Interviewer: An arginine on a helix stands out beside a patch of leucines at this site on an Actinomycetes flavin reductase. Our binder is a nanobody.

The target sequence is: MSRHGVPPVAVGPKMPSEHLPLRPLWLCRRCGQPWPCGAAKLALLAEYREVPVSLFLYLASCLHDAIDDLHRLNPSVTGSAAELFDRFLGWPARVACPPRA

The starting nanobody is: QVQLQESGGGLVQAGGSLRLSCTTSGFTFSVDVISWFRQAPGEEREFVGAIVWETDVTLYADSVKGRFTISRDNAKNTFYLQMNSLKTEDTAVYYCAKTTLAEAFNPGRAEKYWGQGTQVTVSS

A model of the two together, with the target as the first chain:
Amino acid sequence: MSRHGVPPVAVGPKMPSEHLPLRPLWLCRRCGQPWPCGAAKLALLAEYREVPVSLFLYLASCLHDAIDDLHRLNPSVTGSAAELFDRFLGWPARVACPPRA
Amino acid sequence: QVQLQESGGGLVQAGGSLRLSCTTSGFTFSVDVISWFRQAPGEEREFVGAIVWETDVTLYADSVKGRFTISRDNAKNTFYLQMNSLKTEDTAVYYCAKTTLAEAFNPGRAEKYWGQGTQVTVSS
């Protein structure tokens, strides 16, 4: 039973491809696309395939931090929360259960 | 309309240094992000680093962190990419790009303004 060293938030595992977020702009540190980029999404789905609730919790913590980072960089920015919500949390359910066509 | 022009590229030996410039015009009223990207032949464009204009917050790709530094000169509307300890893997066309901060955070609406690029060649 190993509870030692559990991160306080579901921090994503270190990915060999280095498609990790680069704060405070939340760009992918390798490709510069807004994180999570396509490669990051694939890595996250693979890593969290058995624990999808943990993926959502991790991404929710990232969203919270991204909103804070945006406000620290420019306190007058408004209207971005819904778009950031979709960026961080709107994709995993669609990919994990693709539409039947 | 925003215009960007890179300069300062050239041939340099590995281990050497080079400074690129990105001169801008047509700034908006919002906080701007100036980014550097590079593209080697046959490869996709790769992020190098960025600076947030008003705060001077910088960020760098892992491949260049500790070797490259972004700075600015407001009097000249110019941003610099100082490249030290250059490697042959740094050989590429380097581009600067500009977006607003809001556009950087909301990529479905983001539009980047790009320069023409400047060639950097690092020989062994």

How do they meet?

Designer: That arginine, target R87, hydrogen-bonds to the backbone of binder F105 in CDR3, the third binding loop. The F105 ring lies against target L25, W26, L70, L73 and L84, while the nanobody framework covers a loop around target L27. Every structure here, and every verdict on binding, comes from computation rather than measurement.

Interviewer: What does the binder swap V52I do in CDR2?

Designer: Computed binding stays about level, so the start remains the running best. Valine and isoleucine both rest on target L25 and L73, and the extra carbon finds no new partner.

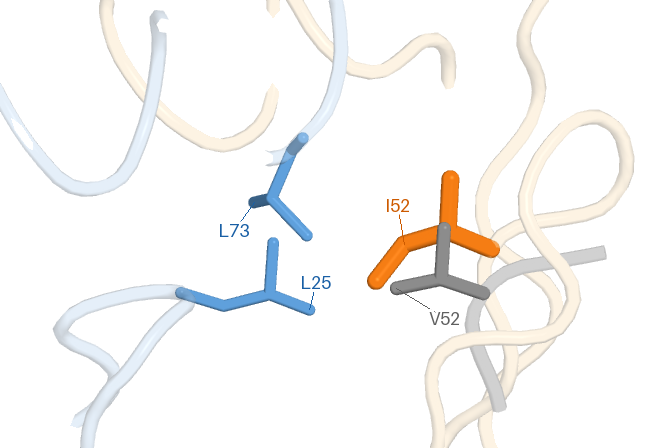
V52I beside target L25 and L73, with the old side chain gray, the new one orange and target residues blue. Only one of the repeated predictions is pictured each time, with dashes for its possible hydrogen bonds; the text goes by what most predictions agree on, which may be fewer bonds.

Interviewer: And L59W, in the framework?

Designer: That variant is expected to be a weaker binder. Leucine sits against target L22 and L25, whereas the tryptophan cannot be placed reliably. Its double ring may be too bulky there.

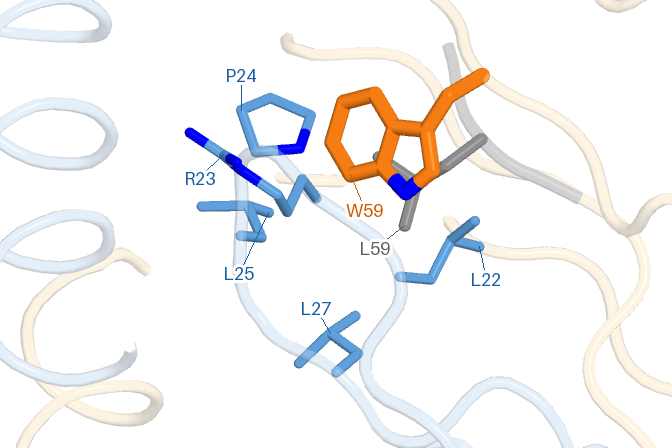
L59W near target L22, P24 and L25.

Interviewer: What about L101R+A104G in CDR3?

Designer: Computed binding goes down sharply. Binder L101 contacts target L70, L73 and N74, and A104 grazes target P34 and R87; neither replacement has a dependable position. A charge among leucines is plausibly costly, but the swaps cannot be judged separately.

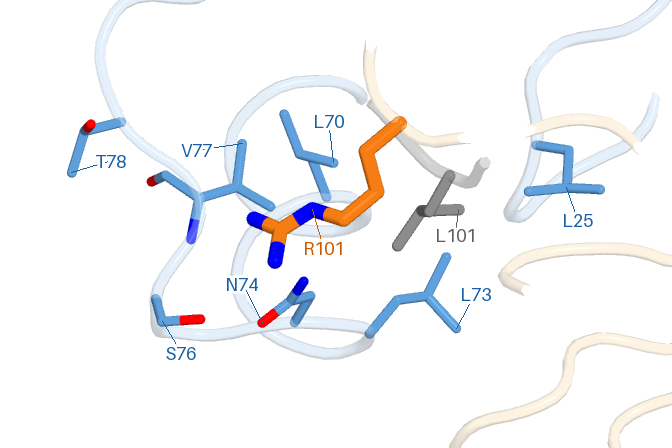
L101R laid onto the earlier pose, near target L70, L73 and N74.

Interviewer: How does L59G+E111F fare?

Designer: The predicted effect is positive, and this becomes the running best. Glycine keeps only a light touch on target L22, but in CDR3, F111 reaches target L27 where glutamate had no steady partner. Binder E46 gains a salt bridge to target R30, while N106 loses its hydrogen bond to target S80. Covering a leucine may explain the gain, though neither swap is isolated.

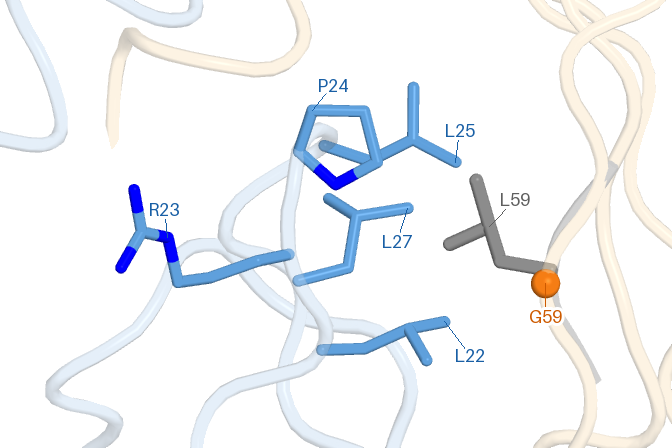
L59G near target L22, L25 and L27.

Interviewer: Then F111P?

Designer: It is computed to be highly unfavorable. The ring that covers target L27 is gone, and proline's placement is uncertain. Proline also restricts the backbone, which could distort CDR3.

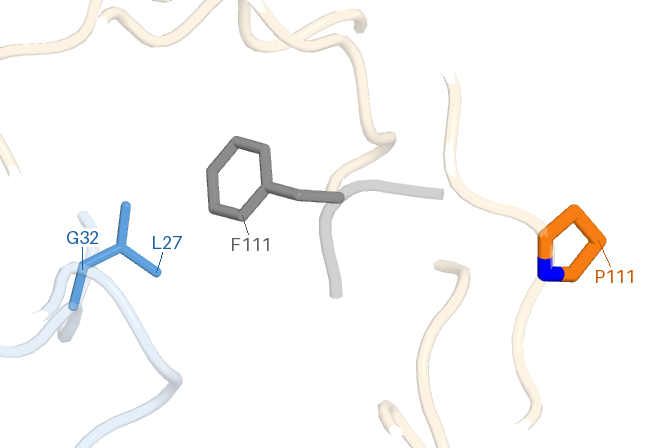
F111P laid onto the earlier pose, beside target L27 and G32.

Interviewer: What comes of T55V+N106I, in CDR2 and CDR3?

Designer: The predicted effect is roughly neutral, so neither is kept. Light touches become firmer contacts, valine with target L73 and isoleucine with target E83, without evident benefit.

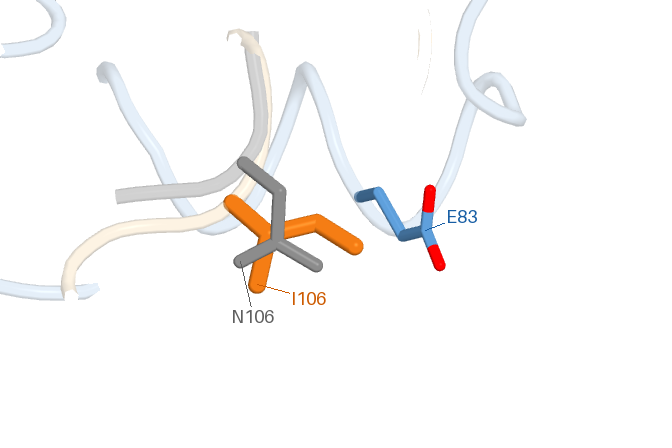
N106I beside target E83.

Interviewer: And G59E?

Designer: By the model, that variant is far less likely to bind. Glycine just brushes target L22, and glutamate finds no clear position. A charged side chain probably suits this nonpolar stretch poorly.

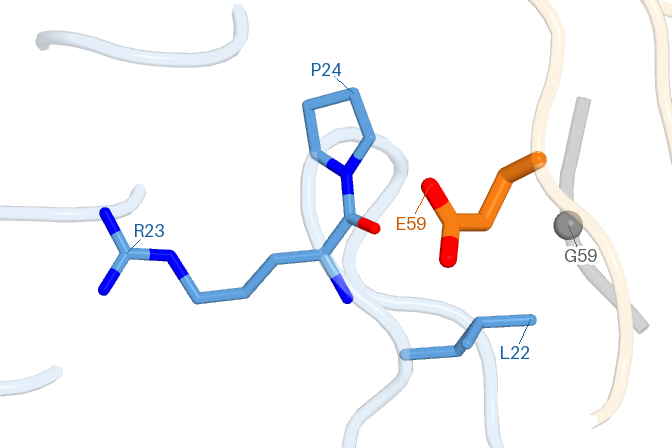
G59E near target L22, R23 and P24.

Interviewer: What does A110I do in CDR3?

Designer: Computed binding is essentially unchanged, and alanine stays. Both residues lean on target P34. Binder V33 regains a contact with target L25, but alanine seems sufficient.

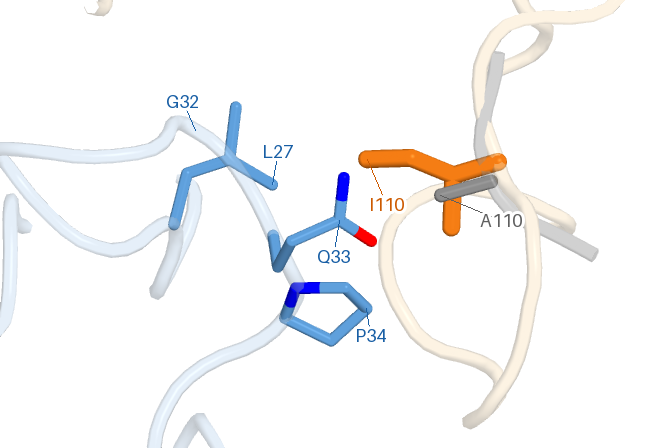
A110I near target Q33 and P34.

Interviewer: And L101G+A110V?

Designer: The predicted effect is strongly negative. Binder L101 covers target L70 and L73, and A110 meets target P34; the model is unsure where either replacement sits. Since position 110 tolerates isoleucine, losing the leucine is the likelier cause.

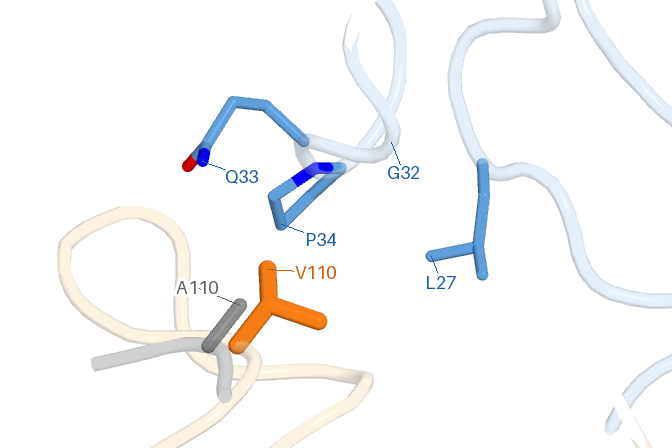
A110V near target Q33 and P34.

Interviewer: What about S35D+V52L, in CDR1 and CDR2?

Designer: This is expected to be a much weaker binder. Serine skims target L27 and valine contacts target L25, while neither new residue settles clearly. Burying aspartate beside a leucine could be costly, though the changed shape at 52 may also matter.

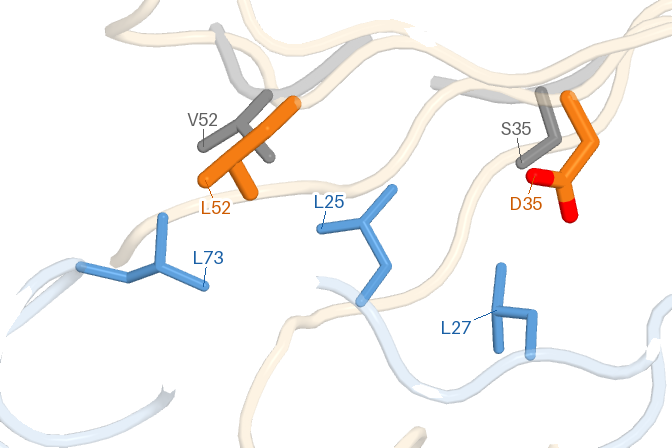
S35D+V52L with target L25, L27 and L73.

Interviewer: How about N106G?

Designer: Computed binding goes up greatly, making this the running best. Like asparagine, glycine hardly touches target E83 and R87, but its neighbours gain. The binder's A104 backbone hydrogen-bonds to target R87, F105 returns to target L73, and R109 meets target Q33. Glycine may allow a loop shape that asparagine and isoleucine resist.

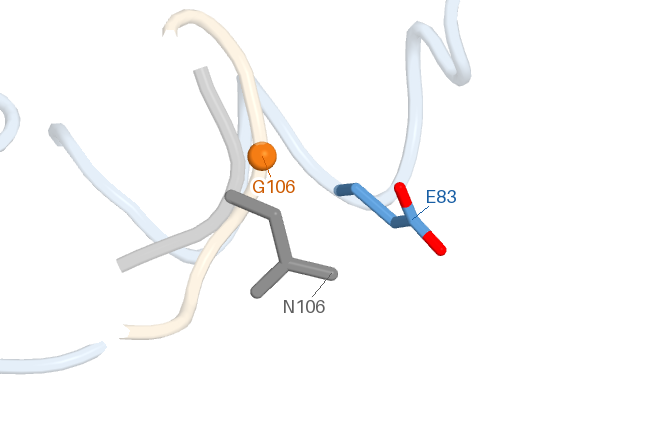
N106G beside target E83.

Interviewer: What happens with F105N+F111S?

Designer: The pair is computed to be very unfavorable. Position 105 gives up its hydrophobic cluster and backbone bond to target R87, position 111 lets go of target L27, and the nanobody shifts. Small polar groups presumably cannot replace those rings, although each swap's share is unknown.

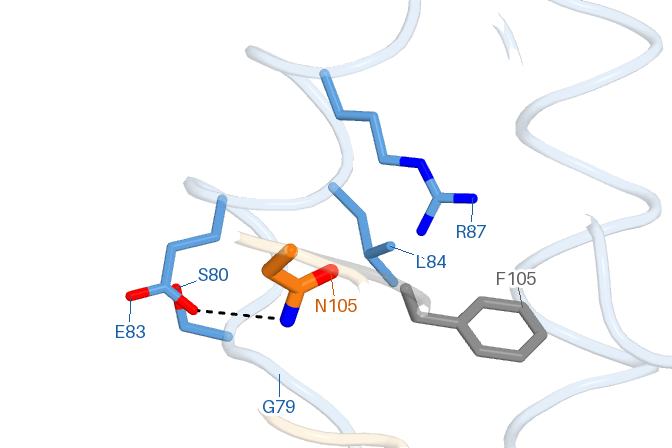
F105N near target E83, L84 and R87, with the old binder laid onto the new pose.

Interviewer: And A104Y?

Designer: That variant is more likely to bind, by the model, and becomes the running best. Tyrosine keeps the backbone bond to target R87, adds contacts with target L27 and L70, and hydrogen-bonds to the target L25 backbone. A ring with a polar tip seems well matched here.

The surroundings rearrange too. Binder L101 moves from target L70 and L73 to V77, F105 now lies against target L70, H71, N74, V77, S80 and L84, and binder E54 reaches target N74.

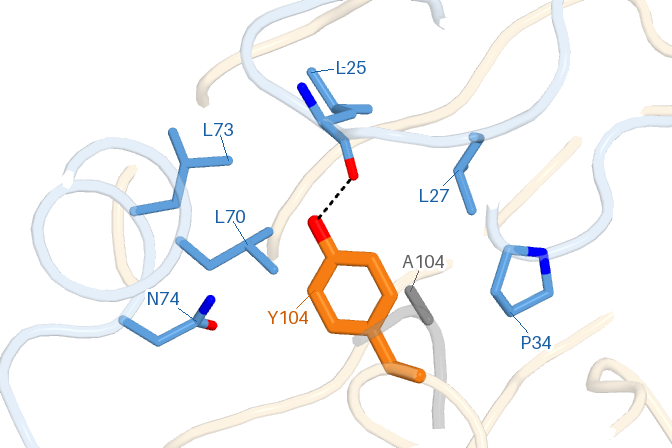
A104Y among target L25, L27 and L70.

Interviewer: What does L101F+F105D give?

Designer: Computed binding goes down steeply. F101 trades target V77 for L70 and L73, but D105 holds nothing steadily, and binder E54 loses contacts along target N74 to S76. Removing the ring at 105 is the probable cause, though it is not tested alone.

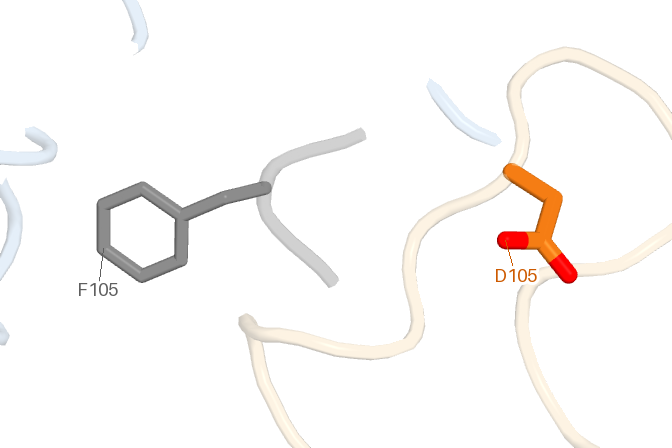
F105D with the old binder laid onto the new pose and no target residue near enough to draw.

Interviewer: And T55L?

Designer: It is expected to be a far weaker binder. Threonine hydrogen-bonds to the target L73 backbone and touches target L73 and P75. Leucine keeps only the nonpolar L73 contact, and binder V52 and E54 lose contacts too. The hydroxyl appears to anchor CDR2 now; valine may have been tolerated earlier because that bond had not formed.

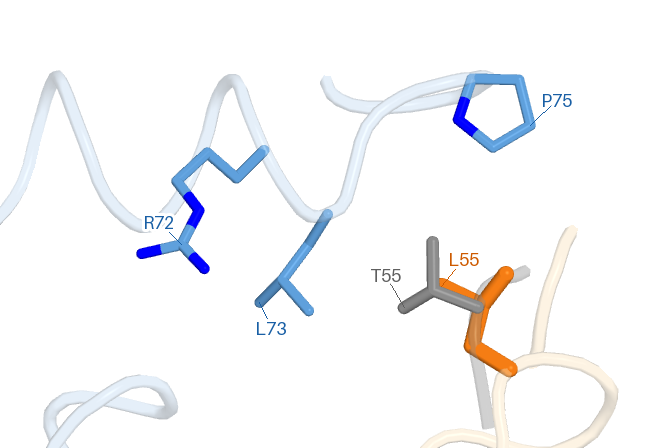
T55L beside target R72, L73 and P75.

Interviewer: What about T58L, also in CDR2?

Designer: The predicted effect is large and negative. Threonine only grazes target L25, and leucine has no steady partner, so direct contacts explain little. Binder E54 loses its hold on target N74, P75 and the S76 backbone, suggesting an indirect disturbance of the loop.

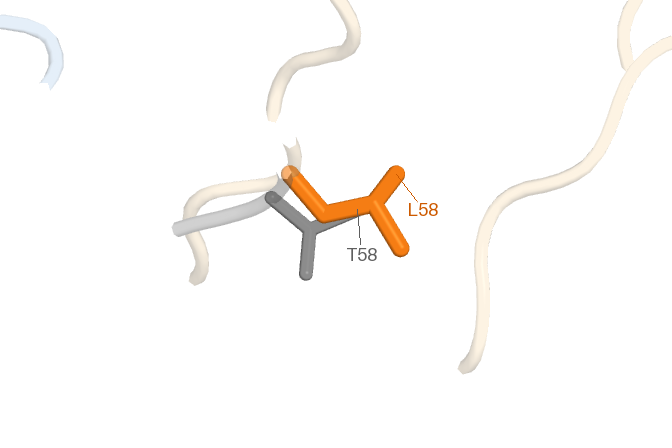
T58L, with no target residue near enough to draw.

Interviewer: And S35M?

Designer: By the model, it is much less likely to bind. Methionine presses on target L27 more than serine does, but the nanobody shifts and binder E54 loses those same contacts. With the aspartate variant, this suggests a preference for something small and uncharged.

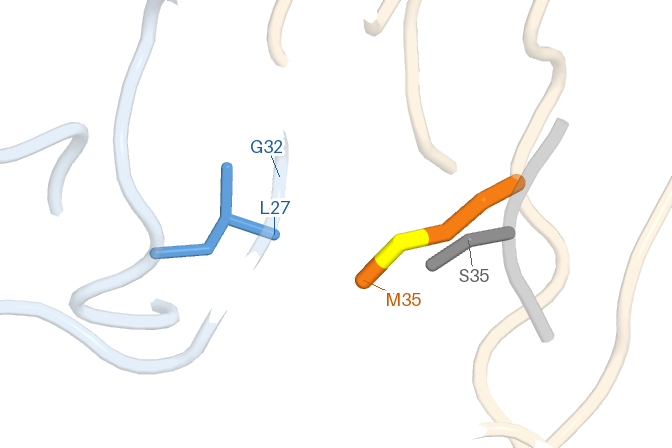
S35M beside target L27 and G32.

Interviewer: Which design ranks highest overall?

Designer: The one carrying L59G+A104Y+N106G+E111F. It is expected to be a much stronger binder than the start, and its interface is modelled with confidence.

Its sequence is: QVQLQESGGGLVQAGGSLRLSCTTSGFTFSVDVISWFRQAPGEEREFVGAIVWETDVTGYADSVKGRFTISRDNAKNTFYLQMNSLKTEDTAVYYCAKTTLAEYFGPGRAFKYWGQGTQVTVSS

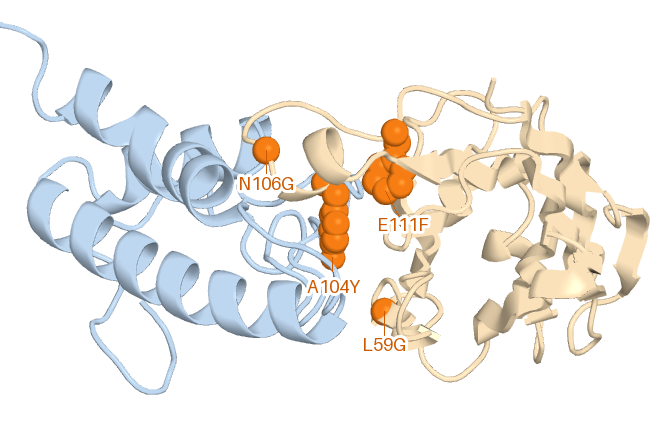
The final complex, with the target pale blue, the binder pale orange and side chains that differ from the start as orange spheres.

Interviewer: So what does this target want from a binder?

Designer: The predictions favor aromatic CDR3 residues over the target's leucines: Y104 on target L27 and L70, F105 on target L70 and L84, and F111 on target L27. They also favor glycine at binder position 106, a backbone bond to target R87, and probably leucine at binder position 101.

At the edges, the favored design uses polar groups. Binder E54 and T55 hydrogen-bond to the target backbone at S76 and L73, and binder D62 pairs with target R29, beside the loop surface covered by framework F47.

In the binder, the predictions argue against bulk or negative charge at 35 and 59, leucine at 55 or 58, proline at 111, and small polar replacements for the rings. Extra nonpolar bulk at 52 or 110 brings no computed gain.